The target is ribosomal protein L7Ae from a member of the Selenomonadaceae, a bacterial family. The L7Ae family is known for binding RNA. The sequence used here may be one domain of the protein.

Target sequence: MKDEKIVNLLSMAQRAGRVASGDTAAREAFSGHKAKCVILARDAAEDTKKLYRNMAEKAGIPVYEAMDKESLGNAIGKAQRAAAVLLDRGFSDALKKRLESNQ

The site lies on two stretches of the target. One is helical and runs from Glu4 to Ala16, with Arg18 in the loop beyond. The other begins at Asp88 in a loop and continues along a helix from Arg89 to Arg98. Leu9, Met12, Ala16, Phe91 and Ala94 give the site a greasy middle. Around them sit many positive charges (Lys5, Arg15, Arg18, Arg89, Lys97, Arg98) and a few negative ones (Glu4, Asp88, Asp93).

The binder is a minibinder of 93 residues that meets this site with two helices. All structures and binding effects described here come from computation; nothing was measured in a laboratory.

Starting binder: SDLEAALARRIRARFLDFLDDYLDAFERLRAADTPRSRRRARELEDLGFAIVRAYFELRDDPLNERAMRAFVENRERFRRLAREIEEDADDDD

A model of the two together, with the target as the first chain:
Amino acid sequence: MKDEKIVNLLSMAQRAGRVASGDTAAREAFSGHKAKCVILARDAAEDTKKLYRNMAEKAGIPVYEAMDKESLGNAIGKAQRAAAVLLDRGFSDALKKRLESNQ
Amino acid sequence: SDLEAALARRIRARFLDFLDDYLDAFERLRAADTPRSRRRARELEDLGFAIVRAYFELRDDPLNERAMRAFVENRERFRRLAREIEEDADDDD
């Protein structure tokens, strides 16, 4: 349960308008080349994980598996969410640093 | 321009340092879990958001003097608060 910093980071990114979640917003972020990384909840459906990994691969951006759907949704002020997309490289770099430190 | 690029790199580096310190300060406040630490958490969030707003304004225009002043001033206030949080944690336990 070392997700507190990640939750806080995502909450700040959401408040700053730098998170896309939900199918429409995520697809628009990818088509507009705004996506900087993807966060997948560990308990997201495998088809969902495949979809986001494919989009991220084509965009050349990293995918991180972290948290669960409840925690990811709560971090960004939503109900459960299988995935979220960060729209800023600074927040993406900070997320990477935290995930690598926890590993 | 070269000036804008240099400023953008400095601003980004300072923003990333701020994020590290911000997350650490929140971790200390959550560990304390007192009425004082909860009040300080709200203060930290307000300062943090002001810094984030200034950062994005500077991303749009690194020569924006008002945004730069806000970024610098709010970072200094944040660093003072973060030091106070760290000192209080040491004093308590």

In the starting model, binder helix 1 supplies Phe15, Leu16, Phe18, Leu19, Tyr22 and Leu23 to the greasy middle, while Asp20, Asp24 and Glu27 pair with target lysines and arginines. Helix 2 adds Phe49, Val52, Phe56 and Arg59. Each variant below is compared with the baseline, the best design so far.

## Leu16Val

What happens when a binder leucine on helix 1 is trimmed to valine? Leu16 rests against target Gly90. The variant is predicted to bind much better, so Leu16Val joins the baseline. Val16 now touches Asp93 and Ala94 as well as Gly90, and binder Asp17 gains a salt bridge with Lys97. Perhaps the smaller side chain lets the helix settle closer here.

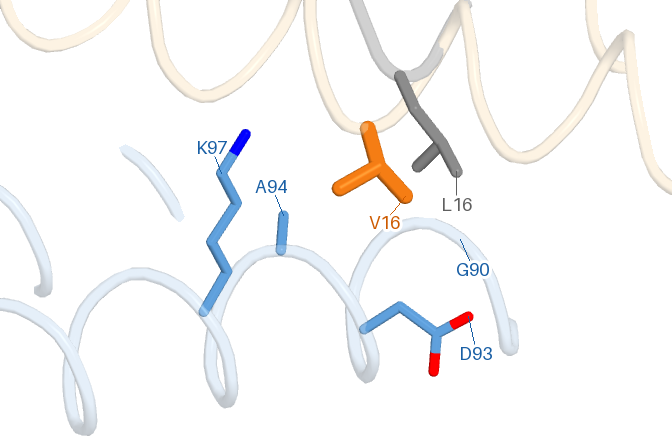
Leu16Val beside target Gly90, Asp93, Ala94 and Lys97, with the old side chain in gray, the new one in orange and the target's residues in blue. Dashes in these pictures mark polar contacts in a single prediction; a bond that most other predictions lack is treated as absent in the text.

## Tyr22Glu

Can a negative charge replace an aromatic ring in the middle of helix 1? Binder Tyr22 lies against target Met12. With the Tyr22Glu mutation, the design is expected to be a far weaker binder, and the baseline is kept. The model places no reliable contact for Glu22. A likely reason is that a charged side chain offers Met12 neither a ring nor a greasy surface.

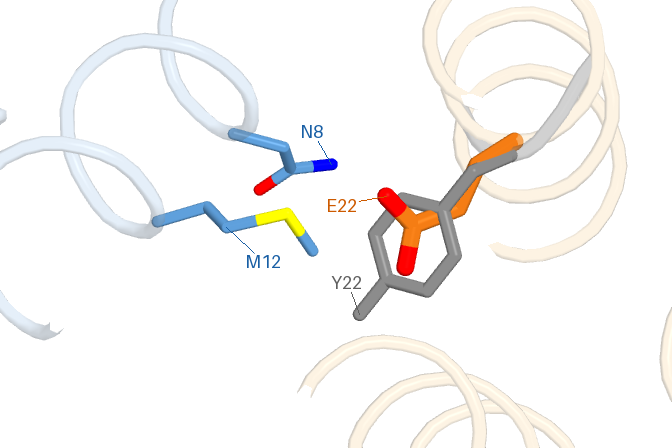
Tyr22Glu near target Asn8 and Met12.

## Phe15Trp

Does a larger aromatic ring suit position 15? Binder Phe15 covers target Gly90 and Phe91. The Phe15Trp variant is predicted to bind much worse, leaving the baseline unchanged. Trp15 keeps Phe91 but loses Gly90, and binder Arg12 and Val16 lose their contacts with Gly90 too. The extra bulk probably fits poorly in this close-packed spot.

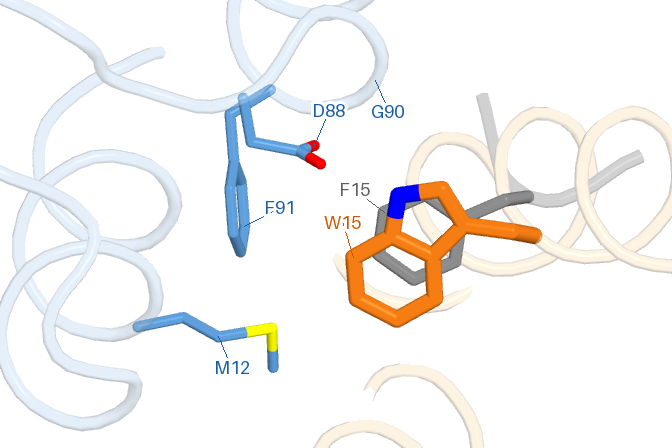
Phe15Trp with target Met12, Asp88, Gly90 and Phe91.

## Leu23Phe

What if leucine becomes phenylalanine further along helix 1? Binder Leu23 touches target Lys5, Asn8 and Leu9. This variant is expected to be a weaker binder, so Leu23 stays. Phe23 trades Lys5 for Met12, while binder Phe18 and Leu19 both lose contact with Met12. The wider ring may be crowding its neighbours out.

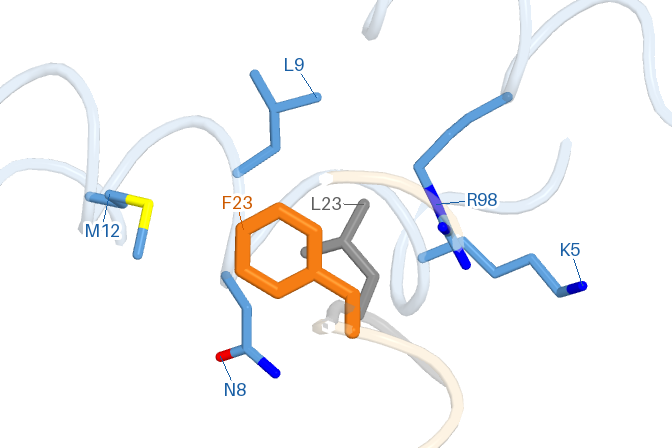
Leu23Phe among target Lys5, Asn8, Leu9, Met12 and Arg98.

## Leu19Asn

How does the center of helix 1 take a polar side chain? Binder Leu19 reaches target Leu9, Met12, Phe91 and Ala94, all of them greasy. With Leu19Asn, binding is predicted to be much worse, and the mutation is dropped. No dependable contact is modelled for Asn19. A polar amide is probably a poor match for such oily surroundings.

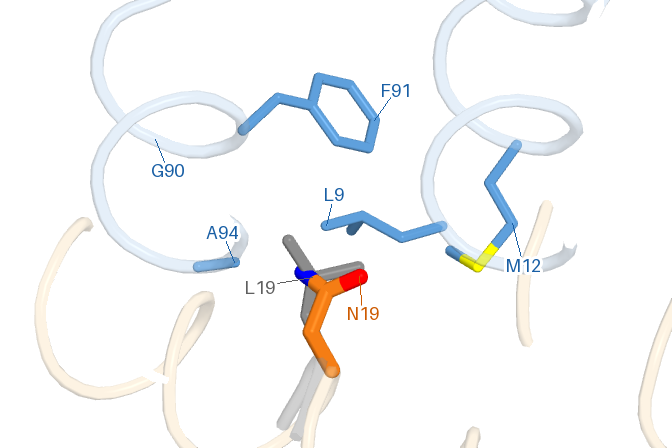
Leu19Asn facing target Leu9, Met12, Gly90, Phe91 and Ala94.

## Arg12Tyr

Could an uncharged aromatic do the work of an arginine? Binder Arg12 forms a salt bridge with target Asp93 and lies along Gly90 and Arg89, although its charge matches that of Arg89. The Arg12Tyr variant is predicted to bind worse, and the baseline remains. Tyr12 makes a hydrogen bond to Asp93 and still touches Gly90, but contact with Arg89 is gone, as are all the listed contacts of binder Val16. Those losses may outweigh the new hydrogen bond.

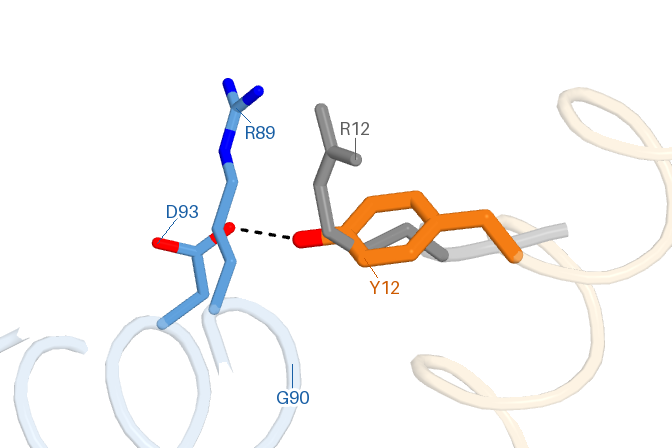
Arg12Tyr close to target Arg89, Gly90 and Asp93.

## Leu19Gly

What is left at position 19 when the side chain is removed altogether? In the baseline, binder Leu19 fills the space between target Leu9, Met12, Phe91 and Ala94. The Leu19Gly variant is expected to be a far weaker binder, and Leu19 is retained. Gly19 only grazes Leu9 and Ala94. The likely cause is the lost greasy surface, which asparagine at this position also fails to supply.

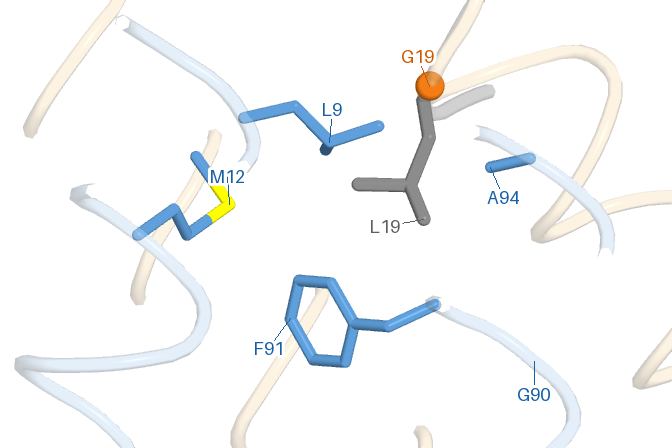
Leu19Gly at target Leu9, Met12, Gly90, Phe91 and Ala94.

## Arg12Lys

Is a positive charge all that position 12 needs? Binder Arg12 pairs with target Asp93 and also lies against Arg89 and Gly90. Swapped for lysine, it gives a variant predicted to bind much worse, and the baseline holds. Lys12 keeps the salt bridge and the Gly90 contact but, like tyrosine, loses Arg89. That shared loss may matter, though it hardly explains so large a drop.

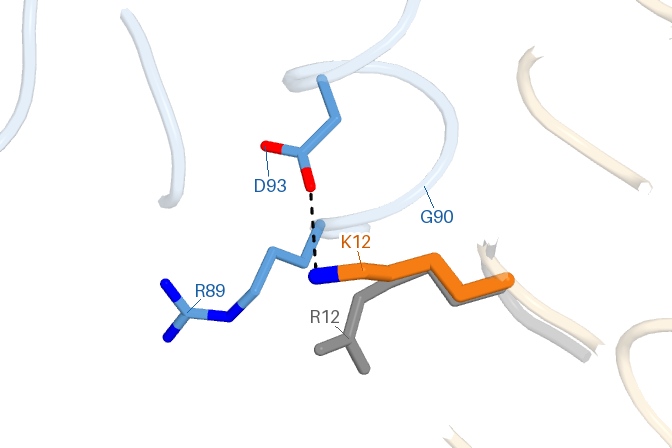
Arg12Lys with target Arg89, Gly90 and Asp93.

## Val52Ala

How much does a small greasy residue on helix 2 contribute? Binder Val52 makes only light contact with target Met12, Ala16 and Phe91. The Val52Ala mutation is predicted to make binding much worse, so valine stays. Ala52 still touches Met12, but the contacts with Ala16 and Phe91 disappear. Alanine may simply be too small to fill this space.

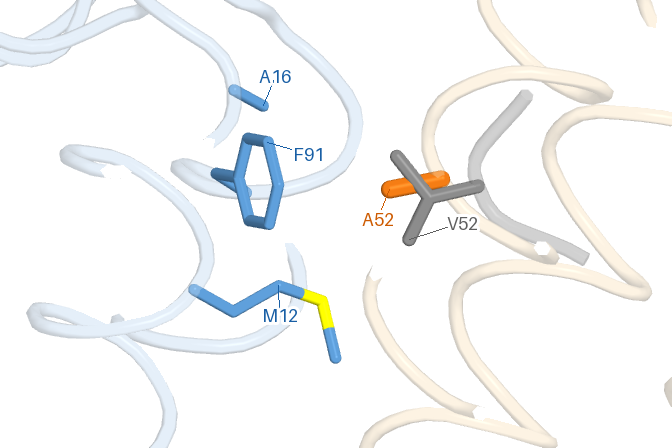
Val52Ala near target Met12, Ala16 and Phe91.

## Phe49Ile

Does position 49 need an aromatic ring, or will a branched aliphatic do? Binder Phe49 rests against target Met12 and Arg15. The Phe49Ile variant is expected to be a weaker binder, and it isn't carried forward. Ile49 loses Met12 and only skims Arg15. The reduced contact is one possible reason, but this variant alone can't settle it.

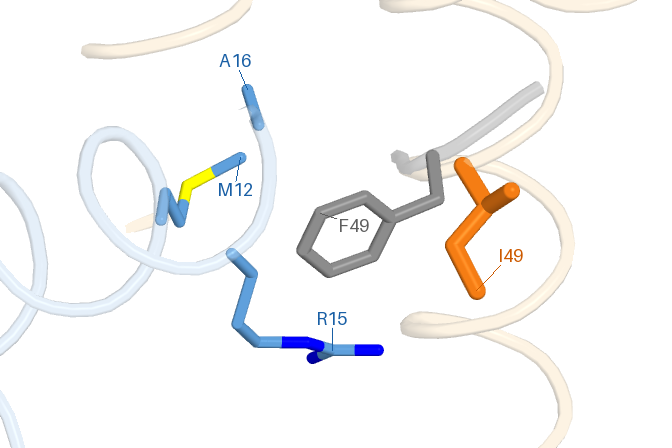
Phe49Ile by target Met12, Arg15 and Ala16.

## Val52Ile

What does one more carbon do at position 52? Binder Val52 lightly touches target Met12, Ala16 and Phe91. The Val52Ile variant is predicted to bind better, and the baseline now carries Leu16Val/Val52Ile. Ile52 has the same light contacts, so the contact pattern doesn't explain the gain. Its larger greasy side chain may fill the space better, in keeping with the result for alanine.

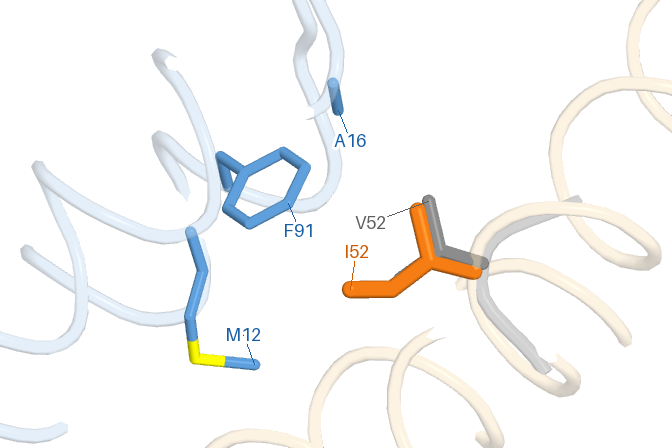
Val52Ile alongside target Met12, Ala16 and Phe91.

## Leu63Ala

Does a loop residue away from the site matter? Binder Leu63 has no steady contact with the target. The Leu63Ala variant is predicted to bind about as well as the baseline, which stays as it was. Ala63 makes no contact either. Binder Tyr55 loses its hydrogen bond to the backbone of target Gly90, apparently at little cost.

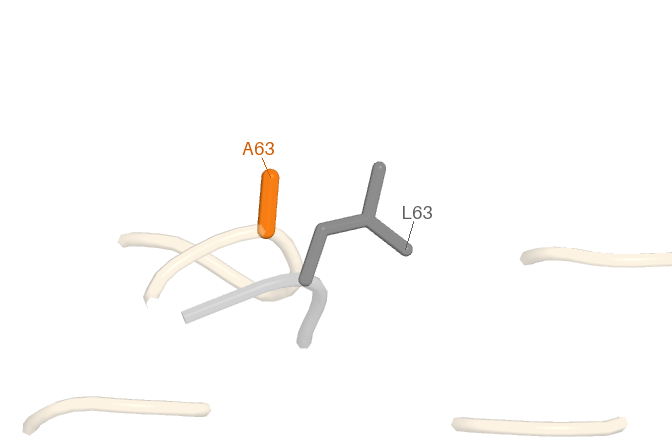
Leu63Ala on the binder loop, with no target residue close enough to appear.

## Phe56Tyr

Would a hydroxyl group help a phenylalanine that sits near a charged residue? Binder Phe56 touches target Arg18, Asp88 and Phe91. With Phe56Tyr, the design is predicted to bind much worse, and the baseline keeps Phe56. Tyr56 gains a hydrogen bond to Asp88 but loses Phe91, while neighbouring Tyr55 loses its own contacts with Asp88 and Gly90. The new hydroxyl may be competing with Tyr55 for Asp88.

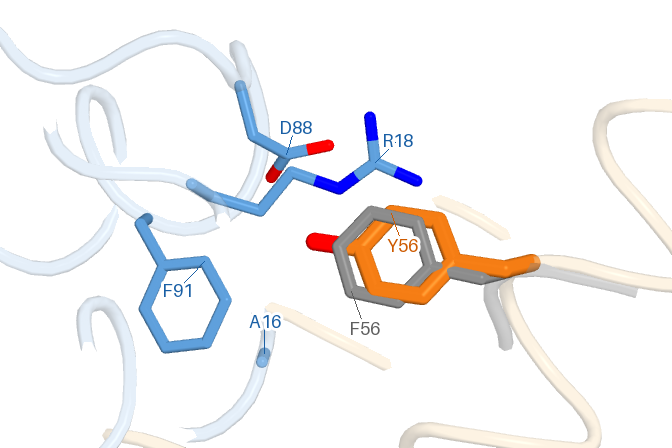
Phe56Tyr around target Ala16, Arg18, Asp88 and Phe91.

## Tyr55Phe

And what if a hydroxyl is taken away next door? Binder Tyr55 hydrogen-bonds to target Asp88 and to the backbone of Gly90. The Tyr55Phe variant is expected to be a much weaker binder, so the tyrosine remains. Phe55 can make neither hydrogen bond and just grazes Asp88. Since the Leu63Ala variant loses the Gly90 bond without harm, the Asp88 bond is the likelier loss to matter.

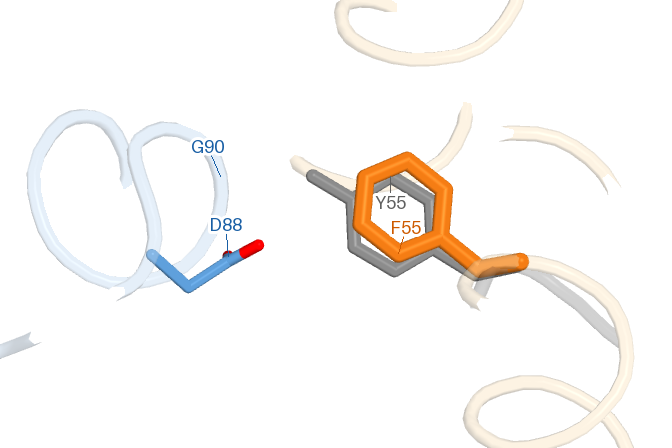
Tyr55Phe next to target Asp88 and Gly90.

## Phe26His

Can a polar ring take over at the edge of helix 1? Binder Phe26 has only slight contact with target Asn8. The Phe26His variant is predicted to bind about equally well, and the baseline is unchanged. His26 forms a hydrogen bond to Asn8, while binder Glu45 loses its salt bridge with Arg15. The gain and the loss may roughly cancel.

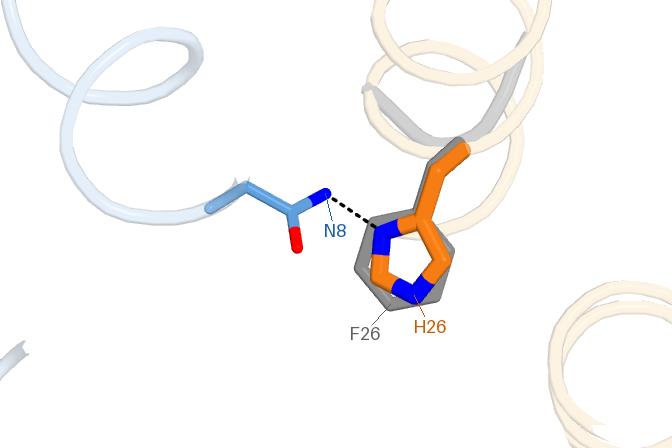
Phe26His at target Asn8.

## Ala8Lys

What does an added positive charge do near the start of helix 1? Binder Ala8 has no steady contact with the target. Predicted binding for the Ala8Lys variant is essentially level with the baseline, which is kept. Lys8 finds no steady contact either, which probably accounts for the small effect.

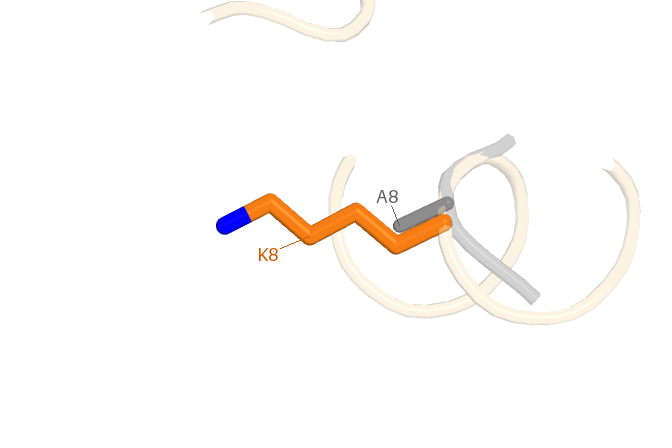
Ala8Lys on helix 1, with no target residue close enough to appear.

## Phe49Arg

What happens when position 49 turns from greasy to charged? Binder Phe49 rests against target Met12 and Arg15. The Phe49Arg variant is predicted to bind about as well as the baseline, which still keeps Phe49. Arg49 has no steady contact, and the salt bridge between binder Glu45 and target Arg15 is lost. Losing the contacts of Phe49 is therefore not costly in itself, and the poorer result for isoleucine remains unexplained.

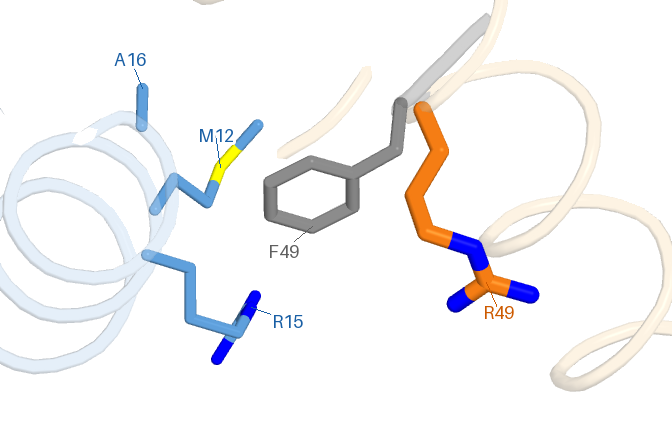
Phe49Arg by target Met12, Arg15 and Ala16.

## Tyr22Met

Will a flexible greasy side chain serve where the tyrosine sits? Binder Tyr22 covers target Met12. The Tyr22Met variant is expected to be a weaker binder, and the mutation goes no further. Met22 still touches Met12, but binder Leu19 loses Leu9 and Met12, and binder Leu23 loses Lys5. Without the aromatic ring, the neighbouring leucines may be less well held.

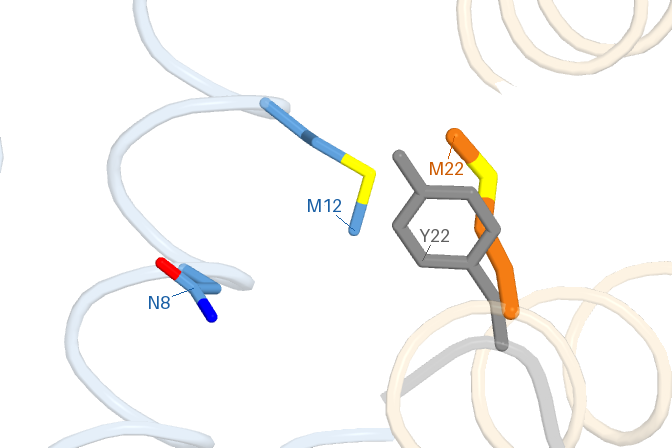
Tyr22Met near target Asn8 and Met12.

## Glu45Ala

How much does a single acidic residue on helix 2 matter? Binder Glu45 forms a salt bridge with target Arg15. The Glu45Ala variant is predicted to bind much worse, so Glu45 stays in the baseline. Ala45 has no steady contact, and binder Phe49 loses Met12. The missing charge pair is a natural suspect, yet the His26 and Arg49 variants lose it too without a clear penalty, so the contacts don't fully explain the drop.

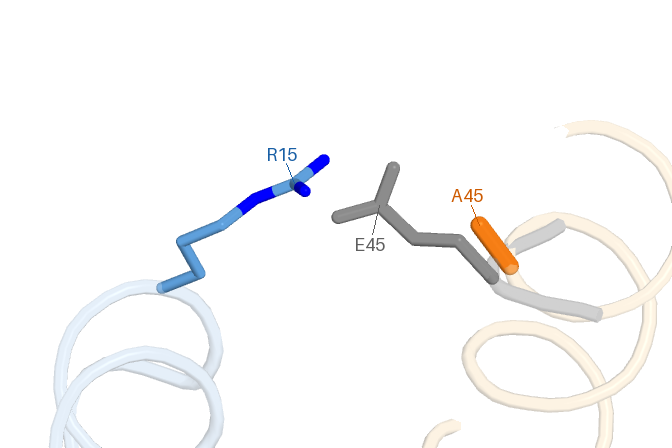
Glu45Ala opposite target Arg15.

## The design that remains

The overall best is the baseline carrying Leu16Val/Val52Ile, predicted to bind far better than the starting binder.

Final binder: SDLEAALARRIRARFVDFLDDYLDAFERLRAADTPRSRRRARELEDLGFAIIRAYFELRDDPLNERAMRAFVENRERFRRLAREIEEDADDDD

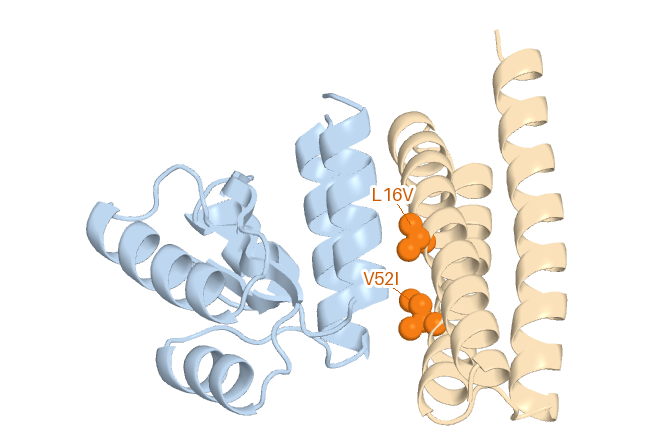
The whole final complex, with the target in pale blue, the binder in pale orange and the side chains changed from the start, Val16 and Ile52, as orange spheres.

## What this target wants from a binder

The predictions favor a greasy strip along helix 1, facing target Leu9, Met12, Phe91 and Ala94. Leucine suits position 19, where a polar side chain or none at all is predicted to be costly. Phenylalanine at 15 and leucine at 23 do better than the bulkier rings tried, and valine at 16 does better than leucine. Position 22 favors tyrosine over both methionine and glutamate.

On helix 2, position 52 favors size: isoleucine over valine, and valine over alanine. Beside target Asp88, the best pairing is tyrosine at 55, which can hydrogen-bond, with plain phenylalanine at 56. Position 49 is less clear, since arginine matches phenylalanine but isoleucine does not.

Among the charged positions, arginine at 12 is favored over lysine and tyrosine, and glutamate at 45 over alanine, though the contacts only partly say why. Acidic Asp17, Asp20 and Asp24 pair with target Lys5, Lys97 and Arg98 in the final model, but no variant tests them.

The predictions advise against burying charge or polarity in the greasy middle, adding bulk where helix 1 runs close, and judging a mutation by one new hydrogen bond without checking what its neighbours lose.